# An antibody Fv against a cupin domain, one mutation at a time

The target is a Cupin type-2 domain-containing protein: MSYAKTNLRAVEDQAVKHGLSDHQEARFARTELGAAATGLAYLRVKPGMREAFAHRHGEAEEVVVVLSGGGRVKLDDELVDLTALDAVRVSPGVTRAFEAGDDGLEVLVFGPHVEGDAEIVQDFWDSY

The starting binder is an antibody Fv: VH: QVQLQQWGAGLLKPSETLSLTCAVYGGSFSDYYGSWIRQPPGKGLEWIGEISQSGRTNYNPSLKSRVTMSVDTSKNQFSLKVSSVTAADTAVYFCARTEDFVPVMWVWGKGTTVTVSS VL: QSVLTQPPSASGTPGQRVSISCSGSSSNIGAEPVWWYQQLPGTAPKLLIFVNKFRPSGVPDRFSGSKSGTSASLAISGLRSEDEADYYCAARDRSLKAIVFGTGTKVTVL

This is the structural model for those sequences.
Amino acid sequence: MSYAKTNLRAVEDQAVKHGLSDHQEARFARTELGAAATGLAYLRVKPGMREAFAHRHGEAEEVVVVLSGGGRVKLDDELVDLTALDAVRVSPGVTRAFEAGDDGLEVLVFGPHVEGDAEIVQDFWDSY
Amino acid sequence: QVQLQQWGAGLLKPSETLSLTCAVYGGSFSDYYGSWIRQPPGKGLEWIGEISQSGRTNYNPSLKSRVTMSVDTSKNQFSLKVSSVTAADTAVYFCARTEDFVPVMWVWGKGTTVTVSS
Amino acid sequence: QSVLTQPPSASGTPGQRVSISCSGSSSNIGAEPVWWYQQLPGTAPKLLIFVNKFRPSGVPDRFSGSKSGTSASLAISGLRSEDEADYYCAARDRSLKAIVFGTGTKVTVL
Repeated sequence: MSYAKTNLRAVEDQAVKHGLSDHQEARFARTELGAAATGLAYLRVKPGMREAFAHRHGEAEEVVVVLSGGGRVKLDDELVDLTALDAVRVSPGVTRAFEAGDDGLEVLVFGPHVEGDAEIVQDFWDSY
Repeated sequence: QVQLQQWGAGLLKPSETLSLTCAVYGGSFSDYYGSWIRQPPGKGLEWIGEISQSGRTNYNPSLKSRVTMSVDTSKNQFSLKVSSVTAADTAVYFCARTEDFVPVMWVWGKGTTVTVSS
Repeated sequence: QSVLTQPPSASGTPGQRVSISCSGSSSNIGAEPVWWYQQLPGTAPKLLIFVNKFRPSGVPDRFSGSKSGTSASLAISGLRSEDEADYYCAARDRSLKAIVFGTGTKVTVL
């Protein structure tokens, strides 16, 4: 078959597996779809919560699309407000983390798949 | 649940090549790295290196000249070779799976005792 | 070669709190997340804490982690006999491009 289809709700929630469900859902569809070049993530940040940790990519440009809810994304030292159907391009090297508003925040994140490209950043919210 | 099984020869003479294999069973569709760690008798843990599913490696600088790792994605296996062994290479050798979402060694094999005769 | 320094031993009686320090440098703990392993006698290490303070599913909340500057700490509150084990901190080191472990701490329950 020249295509694959899945529902993102059927993709394993990595937040459950890693004990992070108080903060978020995180579902990575690349392997489930059999995609070679494209990464796709579904992230849900629970109402009033922040992603458990920030990250950055060394090579991959990512695009974020807000599916529902609202909140903000911290991009290095800048805060950007988010509402449904906003799209944000995030360059390599930019550290990012999401914070949900009262209604929660659901986003899709996609970009080229690059192995070992992500770096976790701790204490990213310390001055906020 | 993800499980790791490991095997290889446990008794070697000096100058031989240590060869170990680790197989990954069960678990999620997420990507991972294969990792190797060793622990000499009564001592602490030493990271040997890691290998991605595409074969990209990162080795401990202190061991890099003697270490080779490989992956066989069709069998969901990864392997370690350590050349020119000495008594100092006597240790329990562990394989581990490094998760992509949280890139730490999350699940470990049970270990293989390797003894290099003096 | 870069090594994370831990006290060789720590002890307490049941119910007490035990803390284990892990001292590193700007190239490892100062720049990278810290994680902790518990190793029961004769077994493989088990992940106990990741990204400084988070617990995997199934790890009791009496285990807690923290990080400040180039040092990290693991605390075990409500010490139990089953906590008698070796404990190792770990982090990536940006200068070595490697994972470094702590020297290990044997916890004894008196």

HC and LC mark the binder's heavy and light chains, and residues are numbered sequentially along each chain, not by an antibody scheme. All structures here, and all verdicts on whether a mutation helps, harms or preserves binding, are computed rather than measured.

The site on the target includes helical residues Q14, K17 and H18, nonpolar side chains such as L20, A26, F28 and F53, and a stretch of loop and strand from H113 to Q122. In the starting model, CDR-H3 meets target K17, H18 and the nonpolar group. CDR-H1 reaches target R30 and T31, CDR-H2 hydrogen-bonds to target E115, and the light chain touches target H18, L20 and I120, among others.

Each design is compared with the parent, meaning the best design so far.

## CDR-H1 beside target T31

The first design carries HC F29N. The original phenylalanine uses its backbone to hydrogen-bond to target T31. The score rates the two designs about equally, so the parent stays. Asparagine keeps the backbone bond, rests against target T31 and adds a hydrogen bond to target E32. An extra bond may bring little when the polar groups must give up water to form it.

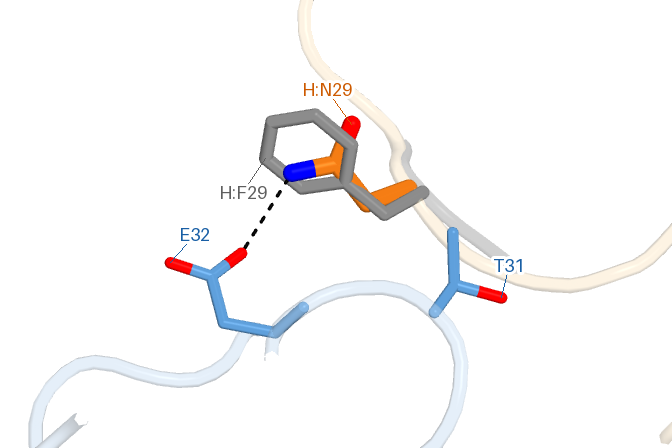
HC F29N near target T31 and E32, with the old side chain gray, the new one orange and target residues blue. Only one of the repeated predictions is pictured each time, with dashes for its possible hydrogen bonds; some don't hold up in repeat predictions, and the text doesn't count them.

HC F29L replaces the same phenylalanine, with its backbone bond to target T31, by an aliphatic residue. The prediction is essentially unchanged, and the mutation is dropped. Leucine retains the bond and lies against target T31 and E32, while LC K67 gains a hydrogen bond to target Q122. All three residues can supply the backbone bond, which may explain the tolerance.

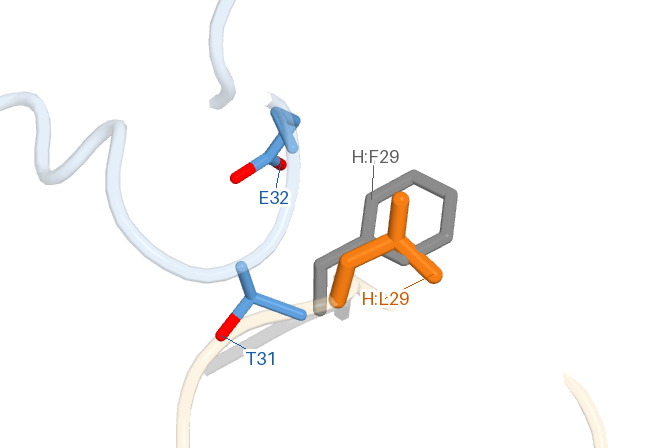
HC F29L beside target T31 and E32.

## CDR-H3 at target K17 and H18

HC E99D shortens by one methylene a glutamate that forms a salt bridge with target K17. The result is a predicted gain, and this design becomes the parent. Aspartate keeps the salt bridge and also touches and hydrogen-bonds to target H18. The shorter side chain probably places its carboxylate where it can serve both residues.

The surroundings shift too. HC R97 no longer sits close to the like charge of target K17, and HC Q53 gains a backbone hydrogen bond to target E115. LC S57 moves its hydrogen bond from the backbone of target V16 to that of K17, while HC Y33 loses its bond to target G116. Some of the benefit may therefore be indirect.

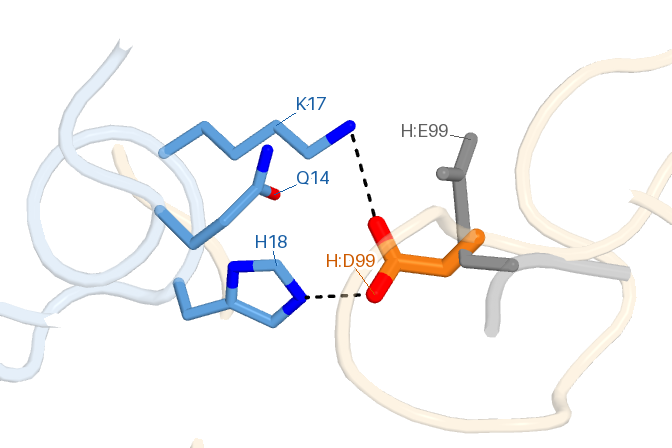
HC E99D with target Q14, K17 and H18.

HC V102I enlarges a valine that touches target H18 and F53. The design is level with the parent, so valine stays. Isoleucine keeps both contacts and reaches target I120, but LC P33 loses that same partner, HC F101 loses target A26, and LC K67 loses its bond to target Q122. These changes plausibly cancel.

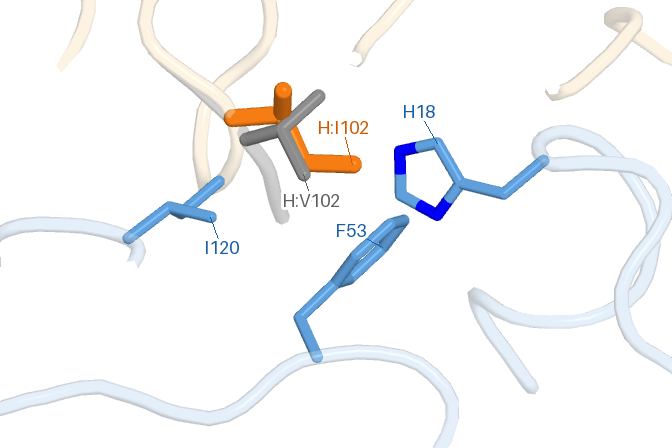
HC V102I among target H18, F53 and I120.

## CDR-H1 at the edge of the site

HC S28G removes the side chain of a serine that, in the current parent, only grazes target T31. Neither gain nor loss is predicted, and the parent stands. Glycine is just as marginal a contact. Elsewhere, the backbone of LC A31 bonds to target Q122 and LC R94 is no longer near the like charge of target R56, without evident benefit.

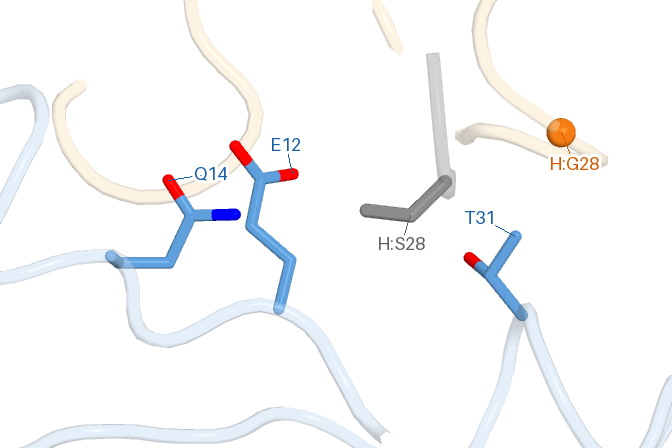
HC S28G with target E12, Q14 and T31.

HC S28T instead adds a methyl group to that serine at the fringe of target T31. This too scores like the parent and is set aside. Threonine makes no firmer contact, suggesting that the position is too peripheral for these small changes to matter.

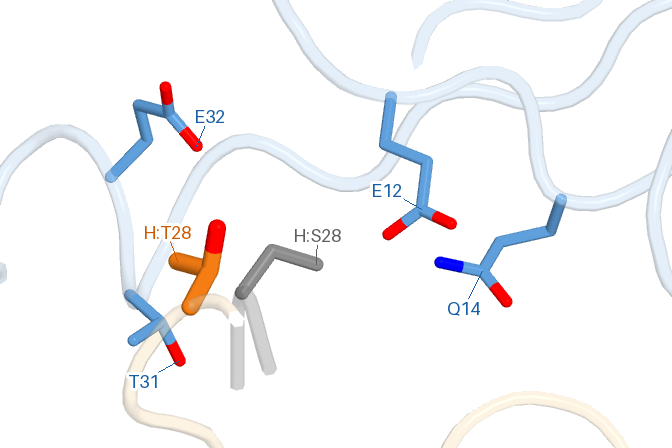
HC S28T with target E12, Q14, T31 and E32.

HC F29L is now tried on the parent containing HC D99, where the phenylalanine only brushes target T31. The outcome is neutral, and phenylalanine remains. Leucine hardly meets target T31 either, so there seems to be little here to win or lose.

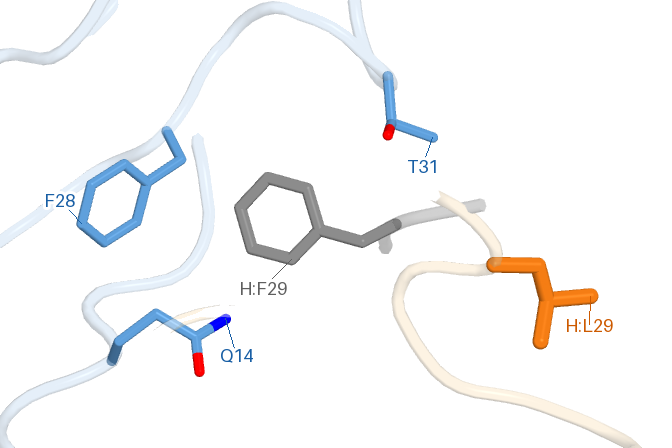
HC F29L with target Q14, F28 and T31.

## The light-chain framework at target H18

LC F50T exchanges an aromatic ring lying against target H18 for a small polar side chain. By the score it is about even, and the parent is kept. Threonine still touches target H18. HC F101 gains contact with target L20, and LC F54 with target H23. However, HC D99 loses its hold on target H18, and HC R97 again approaches target K17. The position appears not to require a ring, perhaps because these adjustments offset one another.

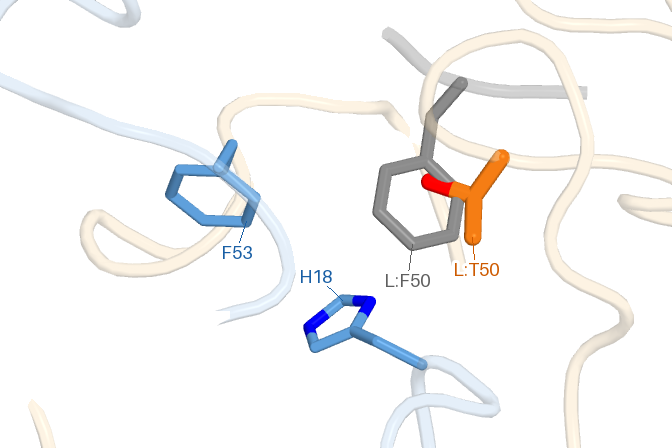
LC F50T beside target H18 and F53.

## CDR-H1 near target R30 and T31

HC S30G strips the side chain from another serine in only glancing contact with target T31. The prediction scarcely moves, so serine is retained. Glycine remains at the margin, and the missing hydroxyl presumably contributes little to the interface.

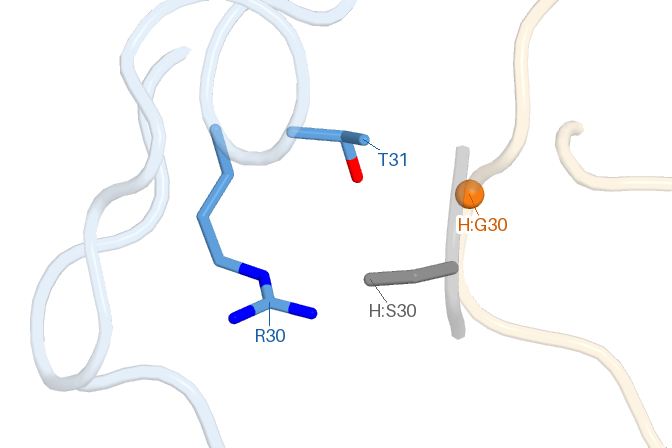
HC S30G near target R30 and T31.

## CDR-H3 along the target A118–I120 strand

HC P103L replaces a proline that rests on target I120. This design is superior by the score and becomes the parent, carrying HC E99D with it. Leucine extends along target A118, E119 and I120. CDR-H1 engages the same stretch: HC D31 forms a backbone-to-backbone hydrogen bond with target G116, while HC Y32 touches G116 and bonds to the backbone of target A118.

In exchange, HC R56 loses its bond to the backbone of target E115, LC P33 loses target Q122, and LC F54 loses target F53. Leucine's greater nonpolar reach likely outweighs these costs, and releasing proline's backbone constraint may also help the loops settle.

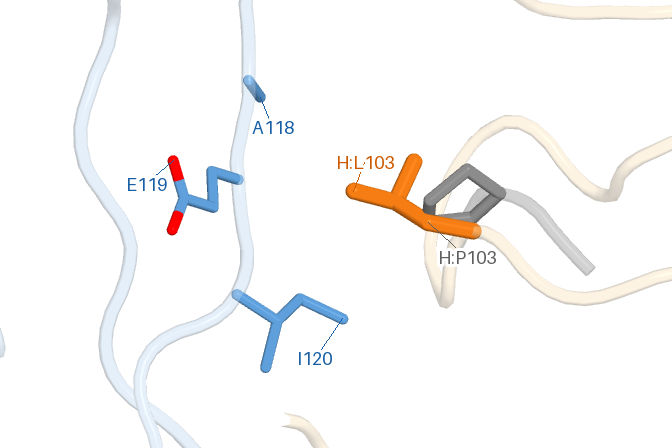
HC P103L alongside target A118, E119 and I120.

HC L103I moves the branch point of the leucine that spans target A118 to I120. The designs are roughly tied, and leucine stays. Isoleucine covers target A118 and I120 but misses E119. HC D31 also loses target H113, and HC Q53 its bond to target E115. Covering the strand's nonpolar residues may be what matters most.

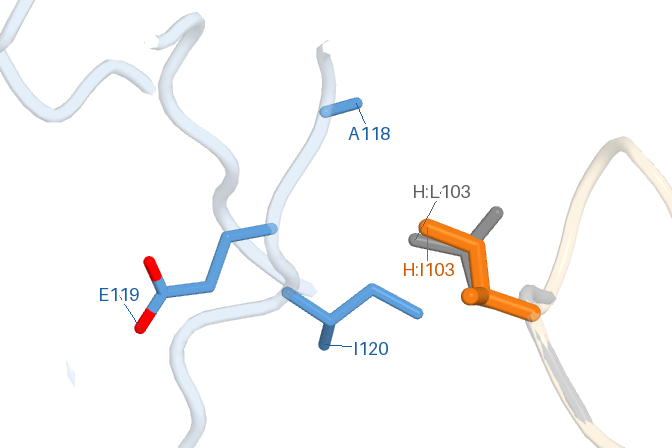
HC L103I alongside target A118, E119 and I120.

HC L103Q puts a polar amide in place of the same leucine on target A118, E119 and I120. A predicted loss follows, and the parent is kept. Glutamine hydrogen-bonds to the backbone of target A118 but gives up the close fit along the strand. HC D31 and Y32 lose their contacts with target G116, although HC Y33 gains one. Taken with proline, leucine and isoleucine, this suggests that the hydrogen bond cannot replace nonpolar coverage here.

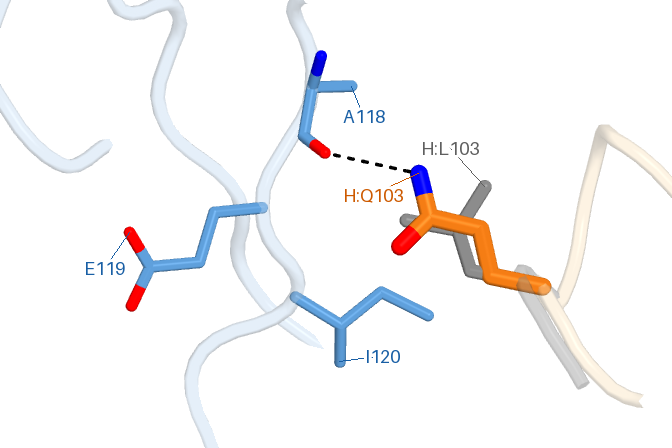
HC L103Q alongside target A118, E119 and I120.

## The aromatic residues of CDR-H3

HC F101Y adds a hydroxyl to a ring surrounded by target Q14, H18, L20, A26, F28 and F53. Predicted binding is about the same, so phenylalanine stays. Tyrosine preserves all those contacts and adds a hydrogen bond to target Q24. The shared ring probably does the work, with the new bond merely repaying the cost of taking the hydroxyl out of water.

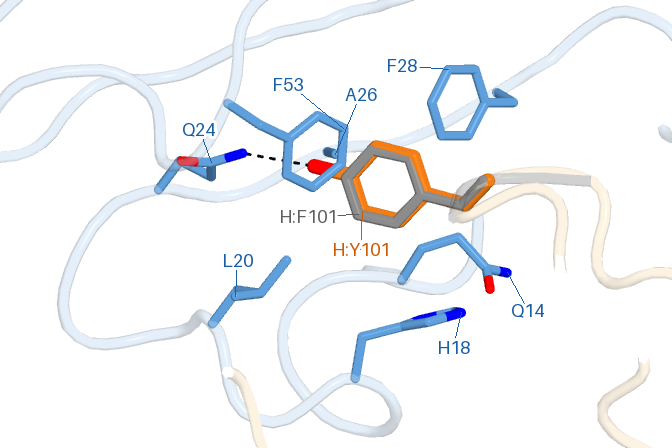
HC F101Y among target Q14, H18, L20, Q24, A26, F28 and F53.

HC W106G removes a tryptophan side chain that leans against target H18. The design is far inferior by the score and is discarded. Glycine has no stable contact with the target. Farther away, HC D31, Y32 and Q53 lose their hydrogen bonds to target G116, A118 and E115, respectively. New contacts from HC Y33, HC R56 and LC S57 do not make up the difference. Such widespread change suggests that tryptophan supports the shape of CDR-H3 as well as covering target H18, though this mutation cannot separate those roles.

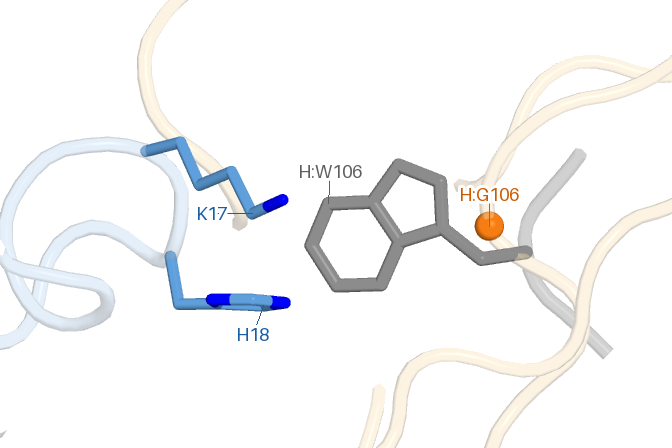
HC W106G near target K17 and H18.

## The whole interface

The best design overall combines HC E99D and HC P103L, for a large predicted gain over the start and a confidently modelled interface.

Its sequence is: VH: QVQLQQWGAGLLKPSETLSLTCAVYGGSFSDYYGSWIRQPPGKGLEWIGEISQSGRTNYNPSLKSRVTMSVDTSKNQFSLKVSSVTAADTAVYFCARTDDFVLVMWVWGKGTTVTVSS VL: QSVLTQPPSASGTPGQRVSISCSGSSSNIGAEPVWWYQQLPGTAPKLLIFVNKFRPSGVPDRFSGSKSGTSASLAISGLRSEDEADYYCAARDRSLKAIVFGTGTKVTVL

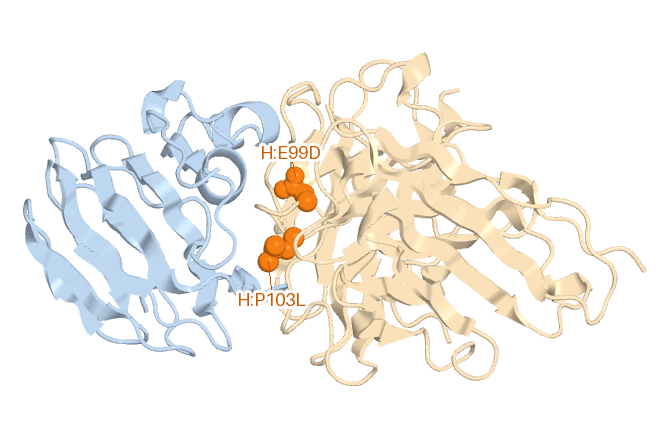
The final complex, with the target pale blue, the binder pale orange and the side chains from HC E99D and HC P103L as orange spheres.

The predictions favor a binder whose CDR-H3 engages both the target's K17–H18 region and its A118–I120 strand. At HC 99 they prefer the short, acidic aspartate, which reaches both target K17 and H18. At HC 103 they prefer a branched nonpolar residue, leucine or isoleucine. HC 101 fills the nonpolar patch with either phenylalanine or tyrosine, HC 102 accepts valine or isoleucine, and HC 106 is best left as tryptophan, though only glycine is compared with it. Around this core, the final model has salt bridges from HC D31 to target R30 and from HC R56 to target E115, whose importance is untested.

The changes to avoid are glycine at HC 106 and glutamine or a return to proline at HC 103. The mutations tried at HC 28–30 and LC 50 offer no predicted advantage, and an added hydrogen bond is not enough on its own, especially when it displaces nonpolar contact.